Client: The target is FliW, a flagellar assembly factor from Verrucomicrobiota, possibly just one domain of it.

Its sequence: MNTCATIEAVEATDVSDLEPLPVQSENVIQFPLGILGFEKIKRFALLESPQELPFRWLQVIDQPNLAFLVLPATQFLPSYQPDVPADDVKFLGISQPEDALLFNIVTLRPGGVSTVNLKGPVVINRFTLKAKQVVLANAAEYSVQHPLTKTI

The starting 63-residue minibinder: QSLESFQELLELMAEFQEEVRRELGLGEEEEEEEAGAIKHVSPEAFAKAIEERRREREERRRQ

Backbone model:
């Protein structure tokens, strides 16, 4: 029996109408387990600016100078087929693929090649705003420092 | 490839982050790369810096 179905990329719904990055309390995303290395931080805002798409930010609610740059890698890497473990799908309350937003954390490398974490994406239930950084069931196929090159 | 359409954006973001780190005297240490966290600068500051740098590049192309 398969451990879980592959979750296809689900794009974030339309965020702000080309306006500057607003931070609203109603847009709070809950990470009950935090993010790796930041397990005590539970509340984030998902922010975007039209000029920075497809990148988005997970900004820590109480620390505006602490954030994670994220990218929906499934939209740009055809071979990336993240397999979210069934326990995580259940934890997040995801019933069907369109319930989920999947984002990958980017590491900026000045003077080098920036990378993206394909092993441990962030998955967000778009209705409940509950989120978790998961370890994919097929994580062995992917890198935590996948280079973002022109050739993909 | 669609990834090629945002390579300039990646370059601008990385350059700005490096400028902020240099101004704060942090050097090129690797400890801030853990988990991919971006510290010491807000998403709003990035948006302003990117807008400014794109405007400067557009102005140079007209010359």

What is the site like?

Consultant: It spans strands bearing target Trp57 and Ala67, loops bearing Phe38, Phe55 and Leu108, and a helical stretch at Glu52. Every structure and binding outcome here is computed, not measured.

Client: Gain, loss or no change from the binder changes p.Glu4Asp/p.Glu18Ser/p.Pro43Ala?

Consultant: No change is predicted, so the start remains the baseline. Asp4 loses target Lys150, while Ser18 retains target Pro110. In helix 3, Ala43 gives up target Leu47 and Ala67 but stays against Trp57 and Gln59, suggesting a small side chain suffices.

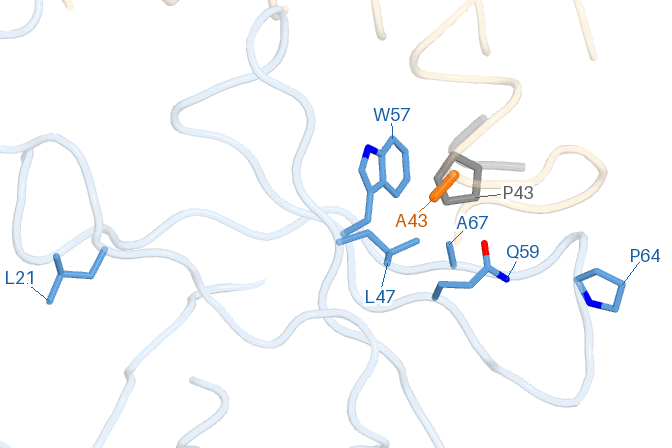
Position 43, p.Pro43Ala, near target Trp57 and Gln59, with the old side chain gray, the new orange and target residues blue. Here and below, any dashes link polar atoms that lie close in one sampled model; the text counts only contacts that most of the models share.

Client: Is the p.Gln17Trp/p.Glu18Arg/p.Glu44Arg variant predicted to bind more strongly?

Consultant: Yes, and it becomes the baseline. In helix 1, Trp17's broad ring covers target Pro110 as well as Leu108, and Arg18 keeps Pro110. Position 44, previously free, now meets target Ile7 and forms a salt bridge with Glu11. Any of these could contribute.

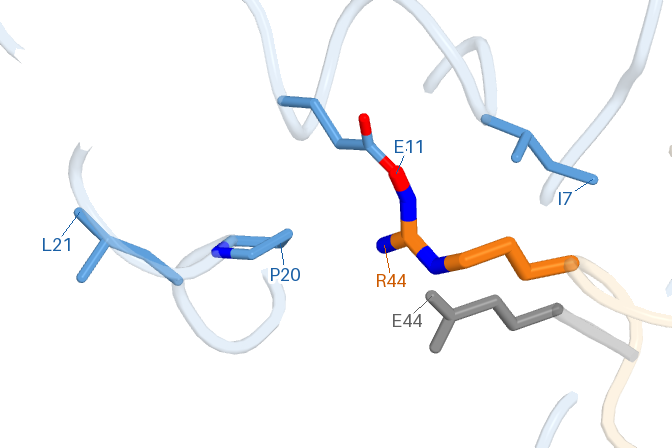
p.Glu44Arg with target Ile7 and Glu11.

Client: Is binding impaired by p.Arg18Trp/p.Ala37Gln?

Consultant: No, the prediction has it preserved, and the baseline stays. Trp18 rests on target Pro110 as arginine does. Loop residue Gln37 adds target Leu66 to Phe38 and Phe68, without evident benefit.

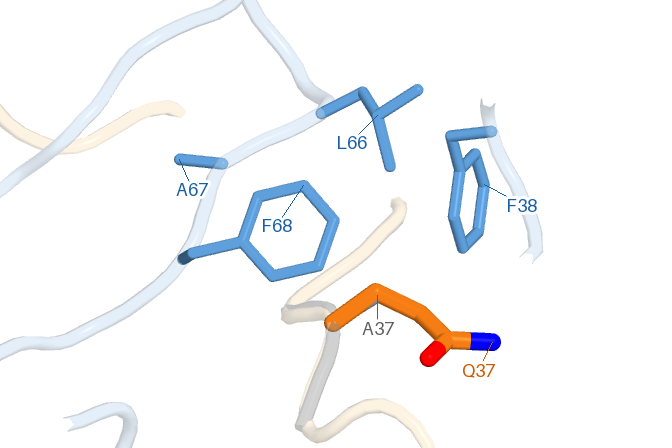
p.Ala37Gln with target Phe38, Leu66 and Phe68.

Client: Gain, loss or no change from p.Arg21Lys/p.Glu34Arg/p.Arg44Gln?

Consultant: No predicted change. Position 21 stays clear of the target, and Arg34 only grazes target Thr107. Gln44 trades the salt bridge for target Pro20 and a hydrogen bond to Gln59, so that bridge seems dispensable.

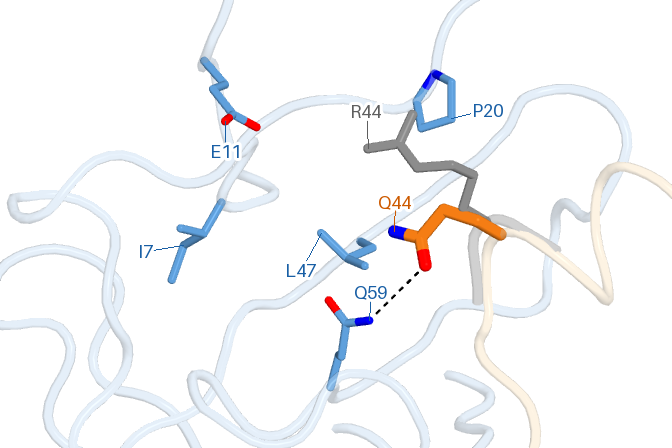
p.Arg44Gln with target Glu11, Pro20 and Gln59.

Client: Should p.Gln7Met/p.Ala47Gln bind more strongly?

Consultant: No, it appears comparable in the prediction. Met7 settles against target Leu148, Thr149 and Lys150, which glutamine only brushes. Gln47 reaches target Pro20 and hydrogen-bonds to Ser49. Extra contacts need not bring improvement.

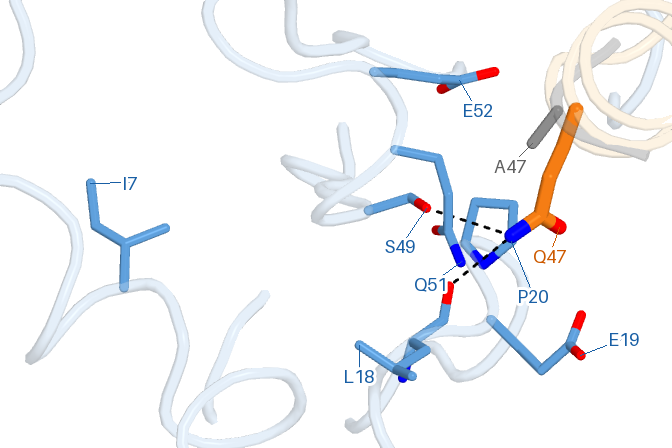
p.Ala47Gln with target Pro20, Ser49 and Glu52.

Client: Is binding impaired by p.Glu33Met/p.Pro43Arg/p.Arg54Glu?

Consultant: Yes, severely in the prediction, with no reliable placement of the binder. In the baseline, Glu33 and Arg54 contribute little contact, whereas Pro43 nestles among target Leu47, Trp57, Gln59 and Ala67. A long, charged arginine probably fits badly there.

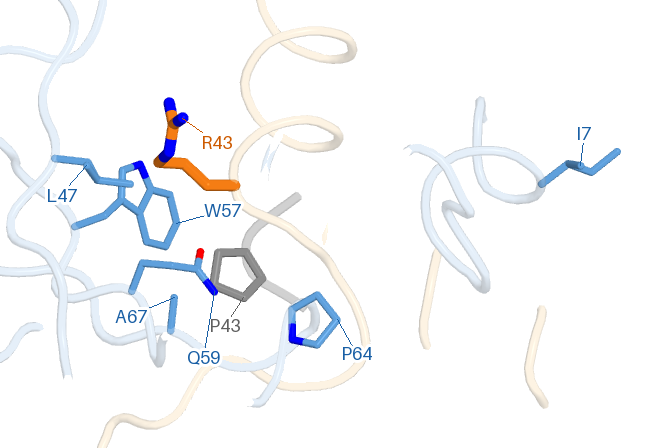
p.Pro43Arg with target Leu47, Trp57 and Ala67.

Client: Gain, loss or no change from p.Ala35Val/p.Pro43Arg/p.Arg44Lys?

Consultant: A large predicted loss. Arg43 keeps target Leu47 and Trp57 but loses Gln59 and Ala67. Lys44 lacks the salt bridge, and Val35 merely skims target Phe68. Arg43 is again the suspect, though not isolated.

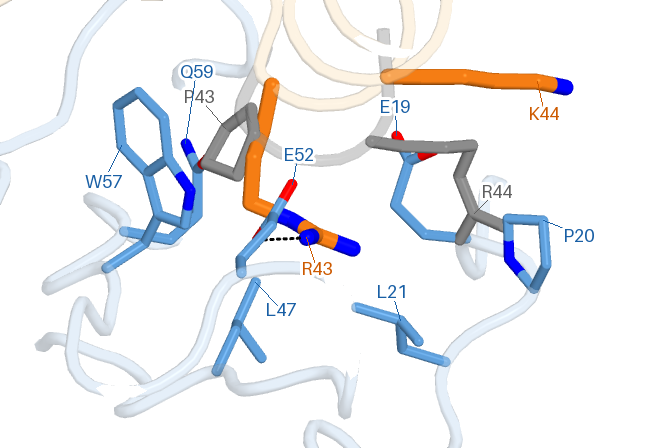
p.Pro43Arg/p.Arg44Lys with target Pro20, Leu47 and Trp57.

Client: Is p.Leu9His/p.Leu10Val/p.Arg21Met predicted to bind more strongly?

Consultant: No, far more weakly, with no dependable pose. Both helix 1 leucines lie against target Phe55 in the baseline, while Arg21 touches nothing steadily. Polar histidine and shorter valine plausibly cover that hydrophobic patch poorly.

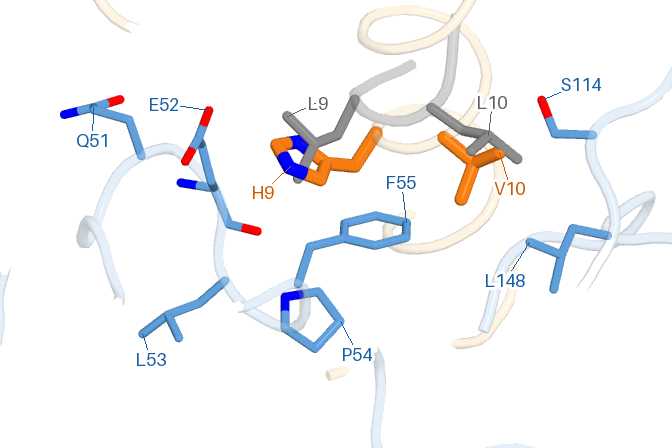
p.Leu9His/p.Leu10Val overlaid on the earlier pose, with target Phe55 and Leu148.

Client: Is binding impaired by p.Gln7Ile/p.Ile38Met/p.Ile50Arg?

Consultant: Yes, the modelled impairment is large, and the contacts don't explain it. Ile7 sits closer to target Leu148, and Arg50 gains a salt bridge with target Glu52. Loop residue Met38 keeps target Trp57 and the backbone bond to Ala67, and adds Leu108.

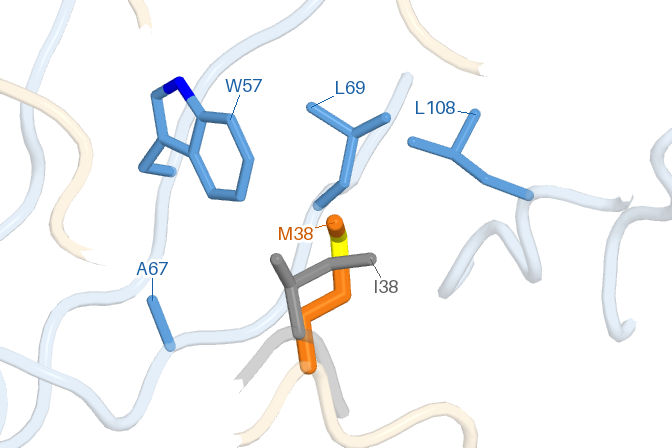
p.Ile38Met with target Trp57, Ala67 and Leu108.

Client: Gain, loss or no change from p.Phe6Gln/p.Ala35Gln/p.Ile38Ala?

Consultant: A heavy predicted loss, leaving the pose uncertain. Baseline Phe6 covers target Pro54, Phe55 and Leu71, Ile38 leans on target Trp57, and Ala35 makes only light contact. Removing those large hydrophobic side chains is the likely cost.

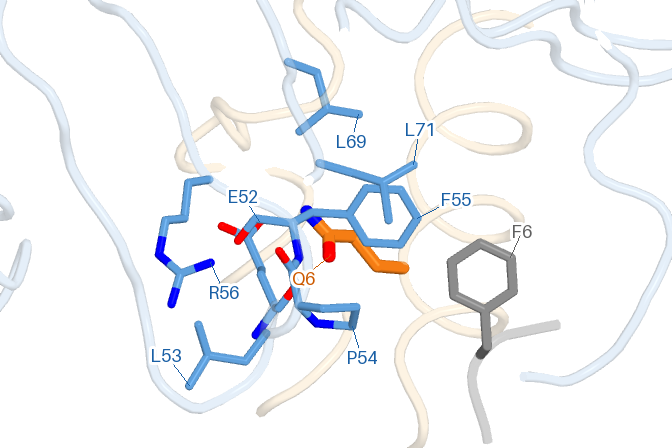
p.Phe6Gln overlaid on the earlier pose, with target Pro54, Phe55 and Leu71.

Client: Should p.Met13Glu/p.Gly36Gln/p.Arg44Phe bind more strongly?

Consultant: No, much more weakly by prediction, and no trustworthy pose emerges. Glu13 would put a negative charge where methionine meets target Phe55, Leu69, Leu108 and the acidic Glu52. Gly36 lies near target Phe68 and Ile105, perhaps without room for glutamine. Phe44 cannot form a salt bridge.

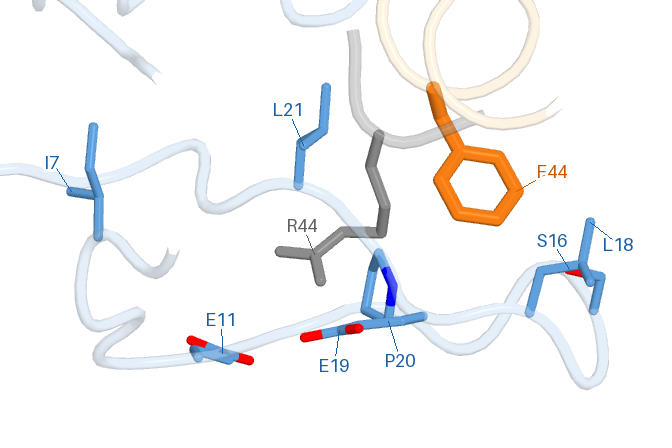
p.Arg44Phe with target Ile7, Glu11 and Pro20.

Client: Is binding impaired by p.Leu3Pro/p.Gln7Met/p.Val41Ile?

Consultant: Not at all; it's predicted to be enhanced, making this the baseline. Met7 again lies along target Leu148 to Lys150. Pro3 newly grazes target Lys150 and Ile152, and Ile41, like valine, skims target Pro64 and Asn65. Met7 brings no gain alongside Gln47, so it can't simply take the credit.

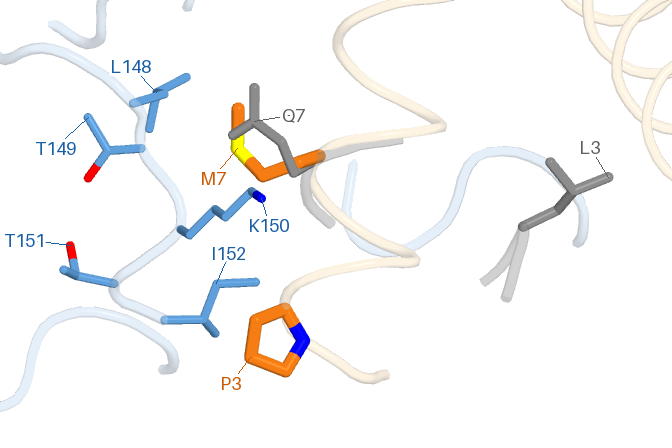
p.Gln7Met/p.Leu3Pro with target Leu148, Lys150 and Ile152.

Client: Gain, loss or no change from p.Leu24Ala/p.Glu32Ala/p.Ala35Arg/p.Lys39Ile?

Consultant: A predicted gain, and all are carried forward. In helix 2, Arg35 rests against target Leu36, which alanine only brushes, perhaps using its long aliphatic stem. Ile39 loses lysine's contact with target Phe38, and neither new alanine makes steady contact. The source of the gain is unresolved.

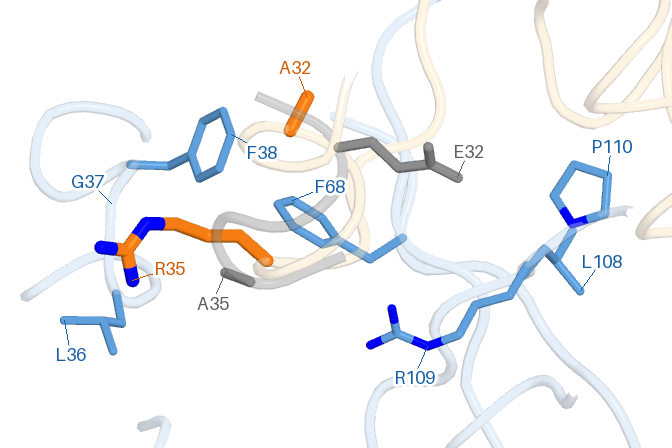
p.Ala35Arg/p.Glu32Ala with target Leu36, Gly37 and Phe38.

Client: Is p.Leu10Val/p.Arg35Gln/p.Ser42Asn/p.Ile50Leu predicted to bind more strongly?

Consultant: No, far more weakly. Val10 keeps target Phe55 and Leu148 but loses Ser114. Gln35 leaves target Leu36, Asn42 loses the hydrogen bond to target Asn65, and Leu50 stays on target Glu52. Binder Ile38 also shifts off target Trp57, suggesting several small disruptions add up.

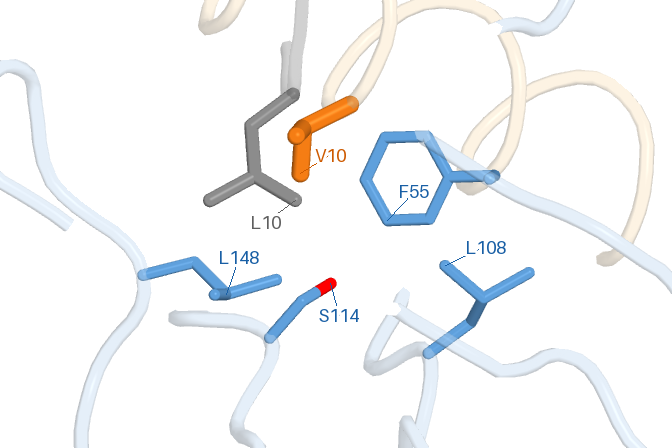
p.Leu10Val with target Phe55, Ser114 and Leu148.

Client: Is binding impaired by p.Glu30Ser/p.His40Ala?

Consultant: Not at all; the prediction improves, giving a new baseline. Position 30 has no steady contact either way, and Ala40 keeps the backbone bond to target Asn65, which needs no particular side chain. Binder Ala32 now reaches target Phe38, but the contacts offer no clear explanation.

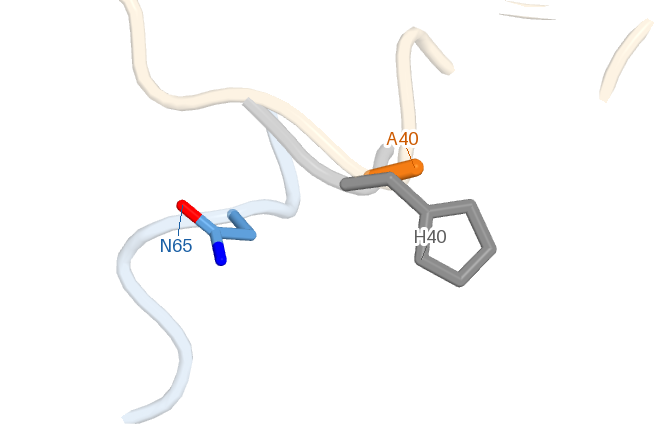
p.His40Ala with target Asn65.

Client: Gain, loss or no change from p.Pro43Gln/p.Phe46Asn?

Consultant: A large predicted loss, with no convincing pose. Baseline Pro43 and Phe46 both sit against target Trp57, and polar amides are probably poor substitutes against its aromatic ring.

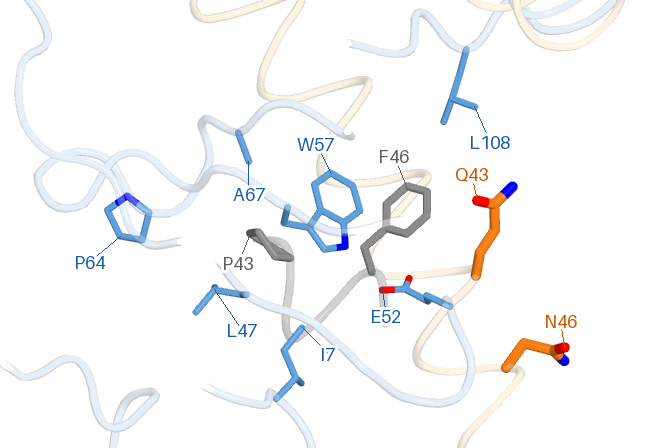
p.Pro43Gln/p.Phe46Asn overlaid on the earlier pose, with target Leu47 and Trp57.

Client: Should p.Leu9Met/p.Phe46Gln/p.Glu51Lys bind more strongly?

Consultant: No, much more weakly in the prediction. Met9 and Lys51 keep their predecessors' partners. Gln46 still touches target Trp57 and adds a hydrogen bond to Glu52, but that may not repay losing the aromatic ring. Binder Ser42 also loses its bond to target Asn65.

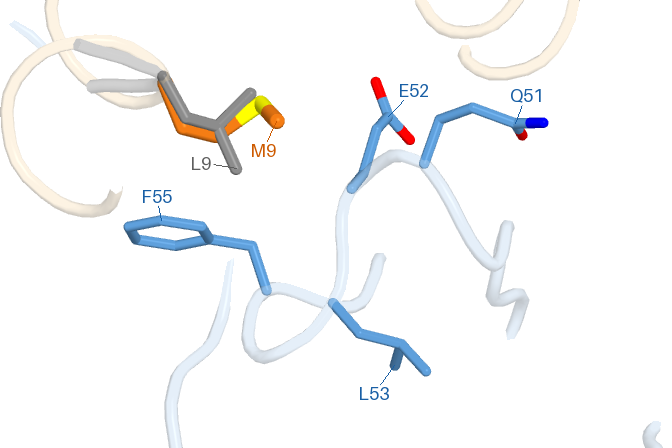
p.Leu9Met with target Glu52 and Phe55.

Client: Is binding impaired by p.Glu29Arg/p.Ile39Thr/p.Ile50Leu/p.Arg54Pro?

Consultant: Yes, heavily, as modelled. Arg29 turns a loop salt bridge with target Arg109 into a like-charge approach. Pro54 loses the hydrogen bond to target Gln51's backbone and may distort helix 3, where Leu50 moves from target Glu52 to Gln51 and Phe46 leaves target Trp57. Thr39 contacts much as isoleucine does.

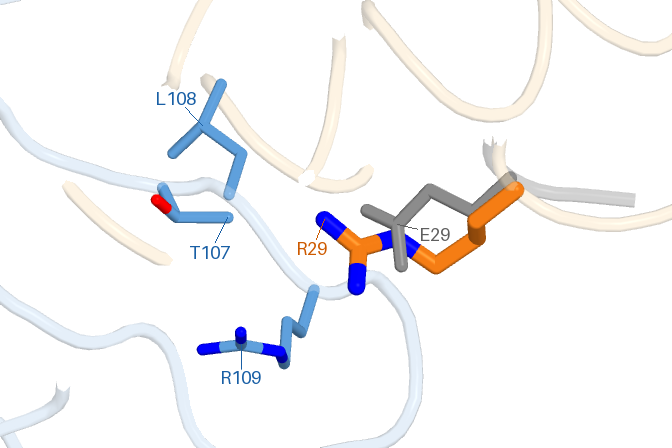
p.Glu29Arg with target Thr107, Leu108 and Arg109.

Client: Gain, loss or no change from p.Ala14Phe/p.Arg18Tyr/p.Gly36Met?

Consultant: A large predicted loss, without a credible pose. Position 18 tolerates tryptophan, so tyrosine is the lesser suspect. Ala14 lies near target Leu108 and Pro110, and Gly36 near target Phe68 and Ile105; bulk at either could crowd the interface.

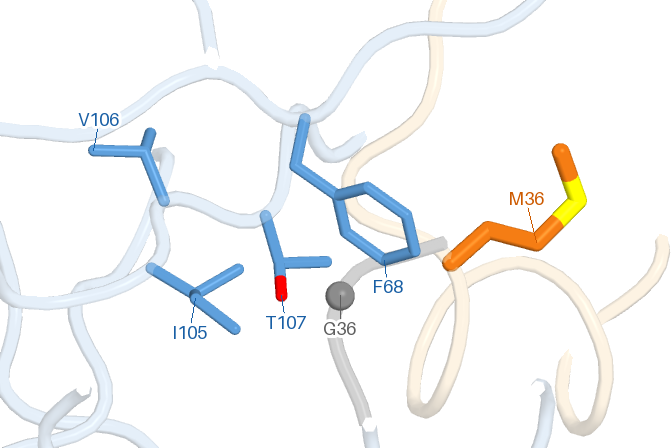
p.Gly36Met with target Phe68, Ile105 and Val106.

Client: Which design is best overall?

Consultant: The baseline set by p.Glu30Ser/p.His40Ala, which also carries p.Gln17Trp/p.Glu18Arg/p.Glu44Arg, p.Leu3Pro/p.Gln7Met/p.Val41Ile and p.Leu24Ala/p.Glu32Ala/p.Ala35Arg/p.Lys39Ile. It is predicted to bind far better than the start, with a confidently modelled interface.

Its sequence: QSPESFMELLELMAEFWREVRREAGLGEESEAEERGAIIAISPRAFAKAIEERRREREERRRQ

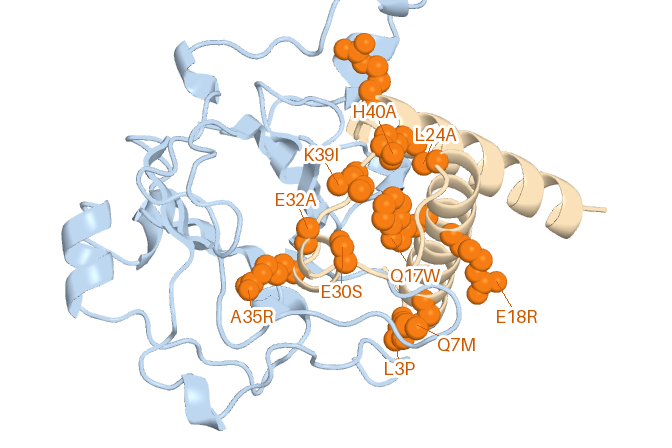
The final complex, target pale blue and binder pale orange, with side chains differing from the start as orange spheres.

Client: What does this target want from a binder?

Consultant: The predictions favor hydrophobic binder residues Phe6, Leu9, Leu10 and Met13 around target Phe55, flanked by Met7 and Trp17. Around target Trp57 they favor Ile38, an aromatic residue at 46, and proline or alanine at 43. The binder's loop at 38 to 42 should keep its backbone bonds to target Ala67 and Asn65, with Glu29 facing target Arg109 and Arg35 against target Leu36. Binder positions 18 and 44 allow some variety.

They disfavor polar or shortened replacements in those hydrophobic clusters, bulk at 14, 36 or 43, positive charge at 29, and proline at 54. Because the changes come in groups, each single-position preference remains an inference.